# An antibody against a bacterial sugar phosphate isomerase

A helical lysine, its positive charge lying between two antibody glutamates, is the landmark of this binding site. Nearby are a short loop and a helical patch of isoleucine and leucine. The target is ribose 5-phosphate isomerase B/allose 6-phosphate isomerase from Bacillota, and the binder is an antibody Fv. Every structure and binding outcome here is a computational prediction, not a measurement.

Target sequence: MTIGLASDHRGYKAKKFLKDSLYKYDVIDYGTDTENSVDFPIYAKKLGTAIQNGEVDLGIAICGTGIGMSITLNKMKGVYCAKVSNESEAILCKAHNDANCIAMSEELDEDLMLDIVDKFINTPFTNVSKYIRRNDMIKELEK

Starting antibody: VH: QVQLQQPGSELVRPGASVKLSCKASGYFLFGFTMHWVKQRPGQGLEWIGNIELEDGEQNYNEKFKRKATLTVDTSSNTAYMELSSLTSEDSAVYFCTVFPFIYWGQGTSVTVSS VL: DVVMTQTPLSLPVSLGDQASISCRSSQSLLSSYKINQVHWYLQKPGQSPKLLIYKNYTRFSGVPDRFSGSGSGTDFTLKISRVEAEDLGVYFCSQLVDDKITFGGGTKLEIK

Heavy-chain residues carry the prefix H:, light-chain residues L:, and target residues none. Numbering runs sequentially along each chain. Each variant is built on, and compared with, the best design so far, called the template.

## 1. H:Phe99 and L:Ile35

H:Phe99 to Val shrinks a CDR-H3 side chain resting on Pro124 and Thr126. L:Ile35 to Tyr changes a CDR-L1 residue with no consistent target contact.

The modelled interface improves, and this variant becomes the template. H:Val99 keeps only Thr126, L:Tyr35 finds no stable partner, and hydrogen bonds from L:Gln37 to Asn127 and L:Tyr54 to the Ile121 backbone disappear. These contacts do not explain the gain.

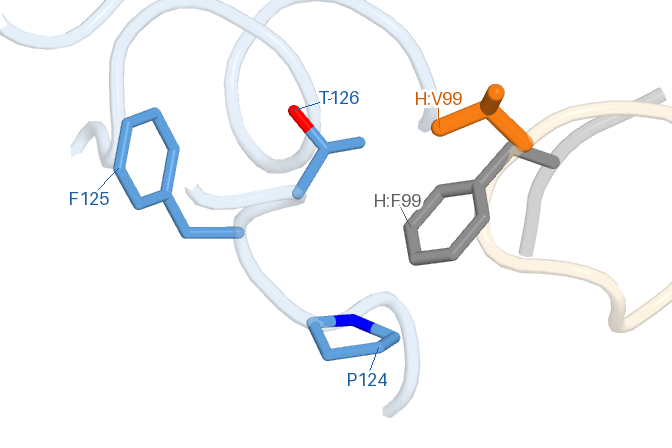
H:Phe99 to Val beside Pro124, Phe125 and Thr126, with the old side chain gray, the new one orange and target residues blue. In every panel, a dashed line is a polar contact in that particular model; the text follows the consensus of the predictions, so the two can differ.

## 2. L:Asp99

In CDR-L3, L:Asp99 hydrogen-bonds to the side chain and backbone of Ser129. The replacement is L:Asp99 to Asn.

This is predicted to destabilize the complex severely, and no reliable binding arrangement emerges. Asparagine is similar in size but neutral, so the carboxylate's charge or its strength as a hydrogen-bond acceptor probably matters.

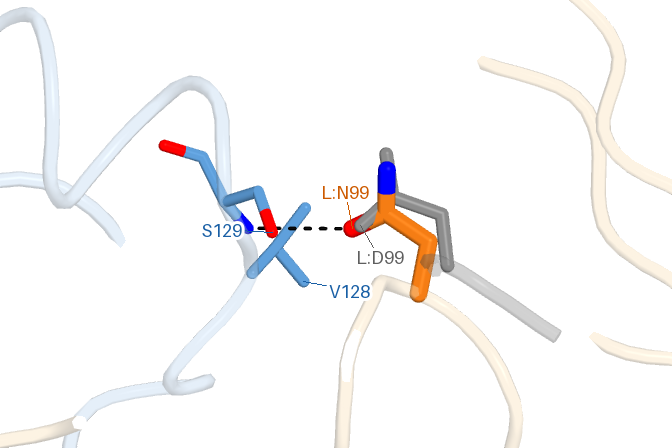
L:Asp99 to Asn near Val128 and Ser129.

## 3. H:Phe28, H:Thr33 and L:Phe60

H:Phe28 to Thr and H:Thr33 to Val alter CDR-H1 residues that graze Ser88 and Tyr131, respectively. L:Phe60 to Ile removes a CDR-L2 ring lying against Asn122.

The variant is a far poorer predicted binder, with an uncertain placement on the target. Losing two rings and a hydroxyl may disturb the loops, but no single replacement can be blamed.

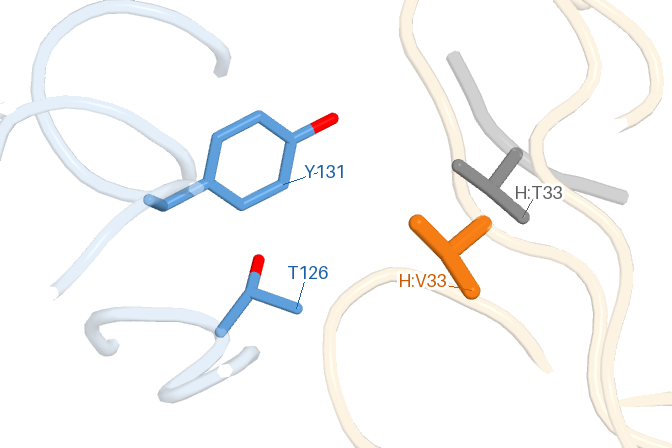
H:Thr33 to Val near Thr126 and Tyr131.

## 4. H:Phe32, L:Tyr33 and L:Tyr54

H:Phe32 to Ile changes the CDR-H1 ring covering Ser88, Ile91 and Leu92. It comes with L:Tyr33 to Phe, against Ile132, and the framework replacement L:Tyr54 to Trp, against Pro124.

The modelled interface deteriorates sharply, leaving no trustworthy pose. Isoleucine may cover the hydrophobic patch less well, or tryptophan may crowd the loop; their effects are not separated.

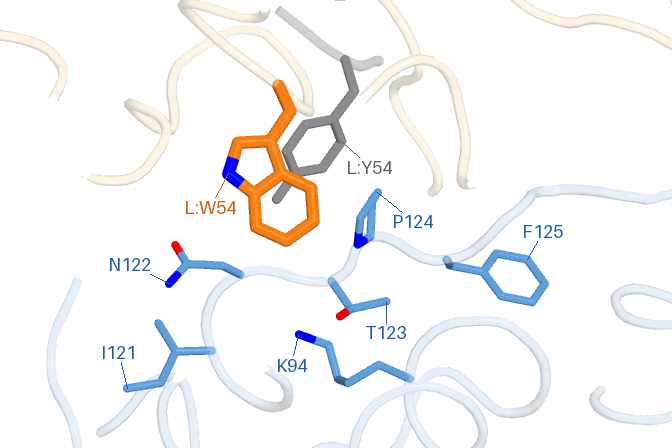
L:Tyr54 to Trp near Asn122, Thr123 and Pro124.

## 5. L:Gln37 and L:Asp99

L:Gln37 to Ser shortens a CDR-L1 side chain touching Asn127. L:Asp99 to Asn again alters the hydrogen-bond partner of Ser129.

The pair is predicted to weaken binding greatly, and the antibody cannot be placed with confidence. Asparagine alone does as much in variant 2, so little can be learned about the serine.

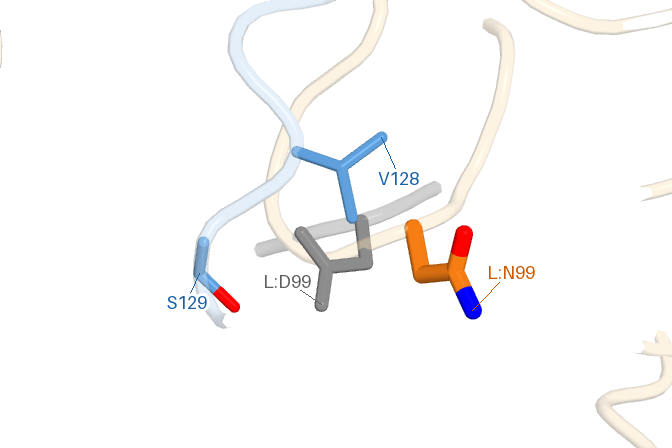
L:Asp99 to Asn near Val128 and Ser129, with the variant overlaid on the template's pose.

## 6. H:Tyr27 and H:Pro100

H:Tyr27 to Ile replaces a CDR-H1 ring lying on Glu87. H:Pro100 to Ile changes a CDR-H3 residue contacting Thr123 and Pro124.

Together they are predicted to stabilize the complex, and both enter the template. H:Ile27 now meets Ser88, and H:Ile100 meets Thr126. A smaller residue may fit the helix better, or removing proline may let CDR-H3 relax.

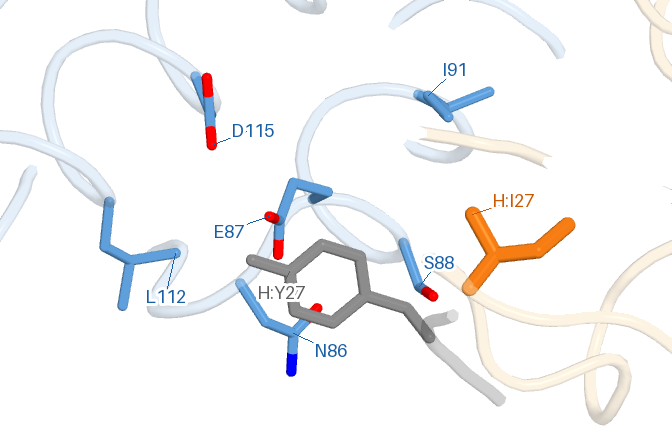
H:Tyr27 to Ile near Asn86, Glu87, Ser88 and Ile91.

## 7. L:Phe60 and L:Leu96

L:Phe60 to Trp enlarges a ring that now only brushes Asn122. L:Leu96 to Tyr changes a CDR-L3 contact with Val128.

Predicted binding is essentially unchanged, and the template stays. Tryptophan settles against Asn122, tyrosine retains Val128, and L:Lys55 gains a hydrogen bond to the Phe125 backbone. There seems to be room for larger rings, without a net reward.

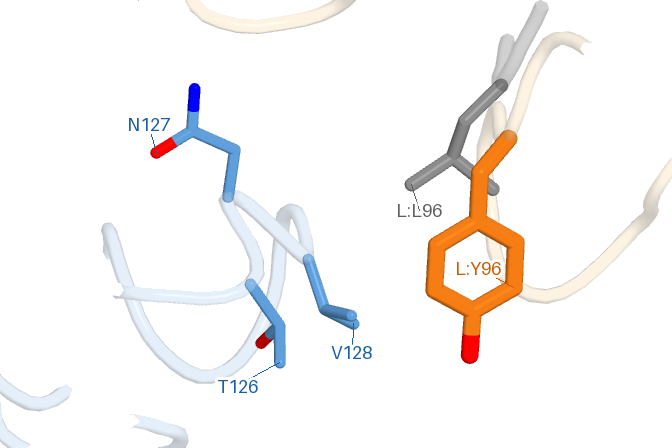
L:Leu96 to Tyr near Thr126, Asn127 and Val128.

## 8. H:Phe30, H:Glu57 and H:Val99

H:Phe30 to Leu alters a marginal contact with Leu92. H:Glu57 to Lys reverses a CDR-H2 charge paired with Lys130. H:Val99 to Thr adds a hydroxyl to a residue now resting on Ile91.

The result is a poorer predicted binder. H:Leu30 and H:Lys57 make no lasting contact, while H:Thr99 stays on Ile91. The lost salt bridge is a plausible cause, though polarity beside Ile91 could also cost something.

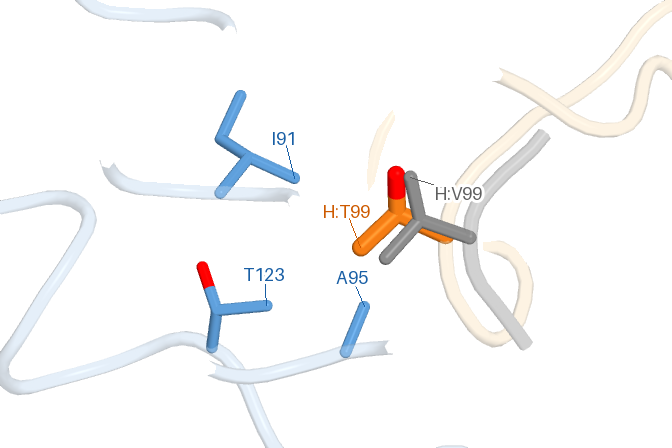
H:Val99 to Thr near Ile91, Ala95 and Thr123.

## 9. L:Tyr35 and L:Tyr54

L:Tyr35 to Leu and L:Tyr54 to Arg remove rings that in this template lie against Ile132 and Pro124, respectively.

The modelled interface deteriorates greatly. Leucine leaves Ile132 and merely skims Asn127, while arginine still reaches Pro124. A new salt bridge from H:Asp55 to Arg134 does not compensate. Flat aromatic faces may suit these nonpolar partners better.

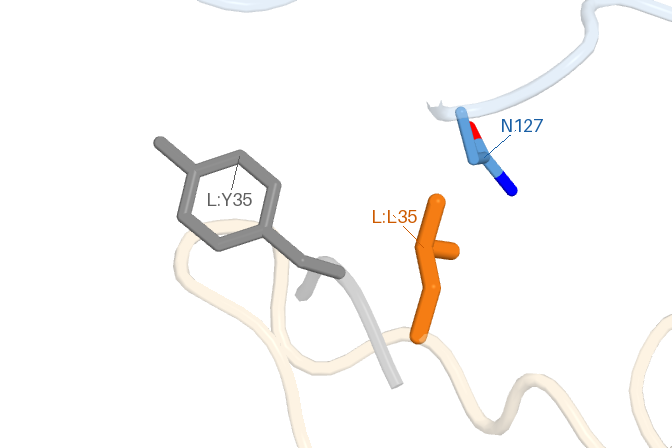
L:Tyr35 to Leu near Asn127, with the template overlaid on the variant's pose.

## 10. H:Glu52

In CDR-H2, H:Glu52 lies along Lys130 and forms a salt bridge with it. H:Glu52 to Asp shortens it by one methylene.

This is predicted to strengthen binding and is carried forward. The salt bridge survives, although the packing against Lys130 and the H:Ile27 contact with Ser88 fade. The shorter acid may make the same ion pair while giving up less conformational freedom.

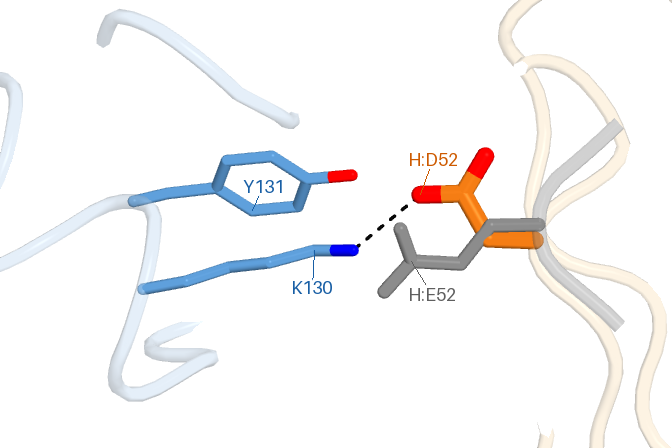
H:Glu52 to Asp beside Lys130 and Tyr131.

## 11. H:Ile27 and L:Gln37

H:Ile27 to Tyr restores the original ring where isoleucine lightly touches Ser88 and Ile91. L:Gln37 to Ser changes a residue currently without a regular partner.

The combination is predicted to destabilize the complex strongly. Yet tyrosine lies on Asn86 and Glu87, serine hydrogen-bonds to Asn127, and H:Ile100 reaches Pro124. The contacts leave the loss unexplained: more of them need not mean a better design.

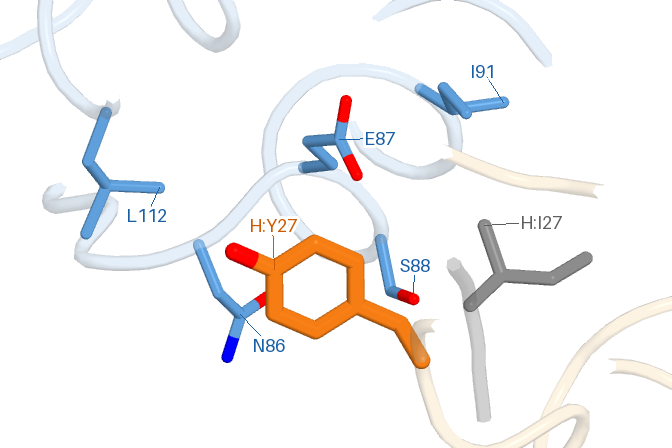
H:Ile27 to Tyr near Asn86, Glu87, Ser88 and Ile91.

## 12. H:Gly26, H:Asp52 and L:Tyr54

H:Gly26 to Lys adds a charge at the fringe of Glu87. H:Asp52 to Glu lengthens the partner of Lys130, and L:Tyr54 to Phe removes a hydroxyl from the ring on Pro124.

This variant is a poorer predicted binder. All three positions keep their contacts, and lysine forms no salt bridge with Glu87. Given variant 10, the longer acid probably contributes to the decline.

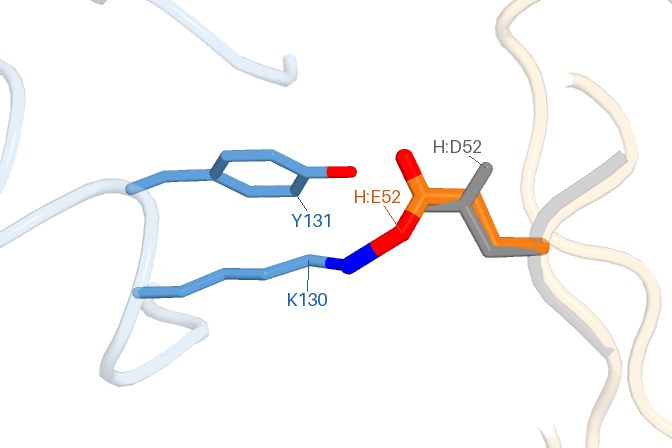
H:Asp52 to Glu beside Lys130 and Tyr131.

## 13. H:Ile100

H:Ile100 to Gly removes the side chain resting on Thr126.

The modelled interface is neither better nor worse, so isoleucine stays. Glycine hardly reaches Thr126, suggesting that this contact is worth little. The gain in variant 6 may therefore owe more to H:Ile27 or to losing proline.

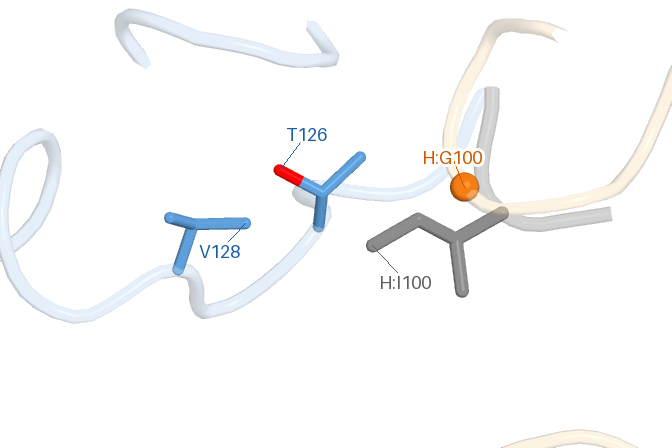
H:Ile100 to Gly near Thr126 and Val128.

## 14. H:Gly26 and L:Tyr33

H:Gly26 to Asp places an acid at the edge of Glu87. L:Tyr33 to Trp enlarges a CDR-L1 ring contacting Ile132.

These replacements are predicted to weaken binding. Aspartate remains peripheral, and tryptophan loses Ile132. Charge repulsion, loss of glycine's flexibility or an ill-fitting ring could each be responsible.

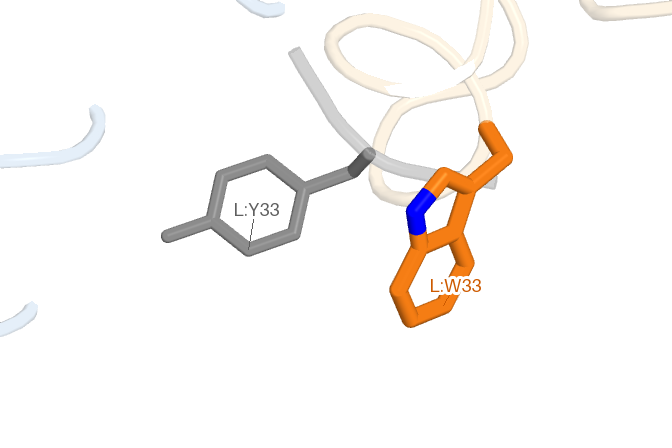
L:Tyr33 to Trp, with the template overlaid on the variant's pose and no target residue close enough to draw.

## 15. H:Phe28 and H:Asp52

H:Phe28 to Asn changes a residue whose backbone hydrogen-bonds to Ser88. H:Asp52 to Tyr swaps a salt-bridge partner of Lys130 for a ring.

The modelled interface deteriorates. The backbone bond persists, and tyrosine spreads over Val128, Lys130 and Tyr131. Broader packing seems a poor substitute for the ion pair, although losing H:Phe28 may also matter.

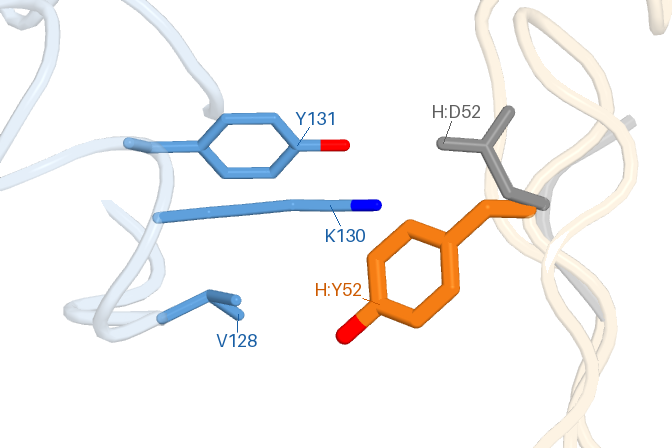
H:Asp52 to Tyr beside Val128, Lys130 and Tyr131.

## 16. H:Ile100, L:Tyr33 and L:Asn36

H:Ile100 to Gly and L:Tyr33 to Asp remove side chains lying on Thr126 and Ile132, respectively. L:Asn36 to Ser trims a CDR-L1 residue just reaching Asn127.

The variant is a better predicted binder and becomes the template. Glycine only grazes Thr126, and neither new light-chain residue holds a contact. L:Tyr35 gains Ser129, L:Gln37 gains Asn127 and H:Ile27 regains Ser88, while L:Leu96 leaves Val128 and L:Asp99 loses its bonds to Ser129. Glycine alone is neutral, so the CDR-L1 replacements probably contribute, perhaps by letting the loop resettle.

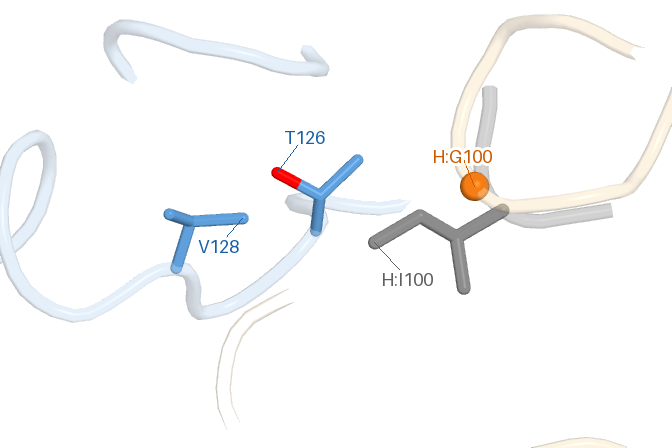
H:Ile100 to Gly near Thr126 and Val128.

## 17. L:Asp99 beside L:Asp98

L:Asp99 now rests on Val128, while neighbouring L:Asp98 hydrogen-bonds to Ser129. The replacement is once more L:Asp99 to Asn.

It is predicted to weaken binding greatly. Asparagine scarcely touches Val128 and Ser129. Both L:Asp98 and L:Tyr35 lose Ser129, although L:Leu96 recovers Val128. The charge apparently helps position this region even when a neighbour makes the hydrogen bonds.

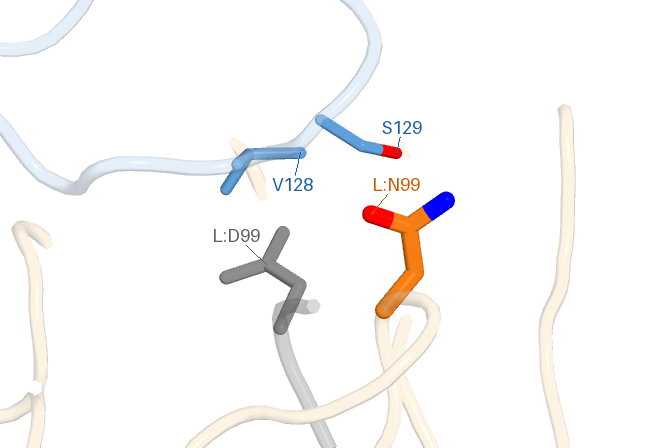
L:Asp99 to Asn near Val128 and Ser129.

## What the target asks of a binder

Variant 16 is the best design, a far better predicted binder than the start, with a confidently modelled interface. Its new residues are H:Ile27, H:Asp52, H:Val99, H:Gly100, L:Asp33, L:Tyr35 and L:Ser36.

Final antibody: VH: QVQLQQPGSELVRPGASVKLSCKASGIFLFGFTMHWVKQRPGQGLEWIGNIDLEDGEQNYNEKFKRKATLTVDTSSNTAYMELSSLTSEDSAVYFCTVVGFIYWGQGTSVTVSS VL: DVVMTQTPLSLPVSLGDQASISCRSSQSLLSSDKYSQVHWYLQKPGQSPKLLIYKNYTRFSGVPDRFSGSGSGTDFTLKISRVEAEDLGVYFCSQLVDDKITFGGGTKLEIK

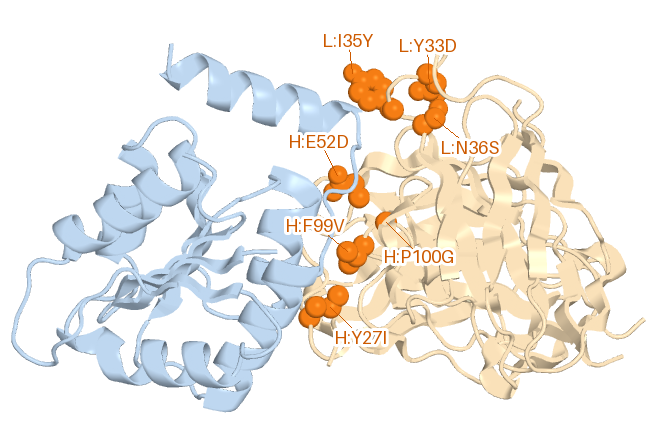
The final complex, with the target pale blue, the antibody pale orange and side chains that differ from the start as orange spheres.

The predictions most clearly favor acids facing the stretch from Val128 to Lys130. H:Asp52 and H:Glu57 pair with Lys130, with aspartate preferred to glutamate at H:52. L:Asp98 bonds to Ser129, and L:Asp99 beside Val128 needs its carboxylate.

Elsewhere they favor nonpolar and aromatic packing, though that evidence comes from grouped replacements. H:Ile27, H:Phe32 and H:Val99 cover Ser88, Ile91 and Leu92. L:Tyr54 and H:Ile102 meet Pro124, and L:Tyr35 meets Ser129 and Ile132. H:100 needs no side chain, and small polar residues are accepted at L:33 and L:36.

The predictions argue against neutralizing L:Asp99, giving up either salt bridge to Lys130, or adding bulk merely to gain contacts. More tentatively, they discourage replacing H:Gly26, L:Gln37 or L:Tyr54.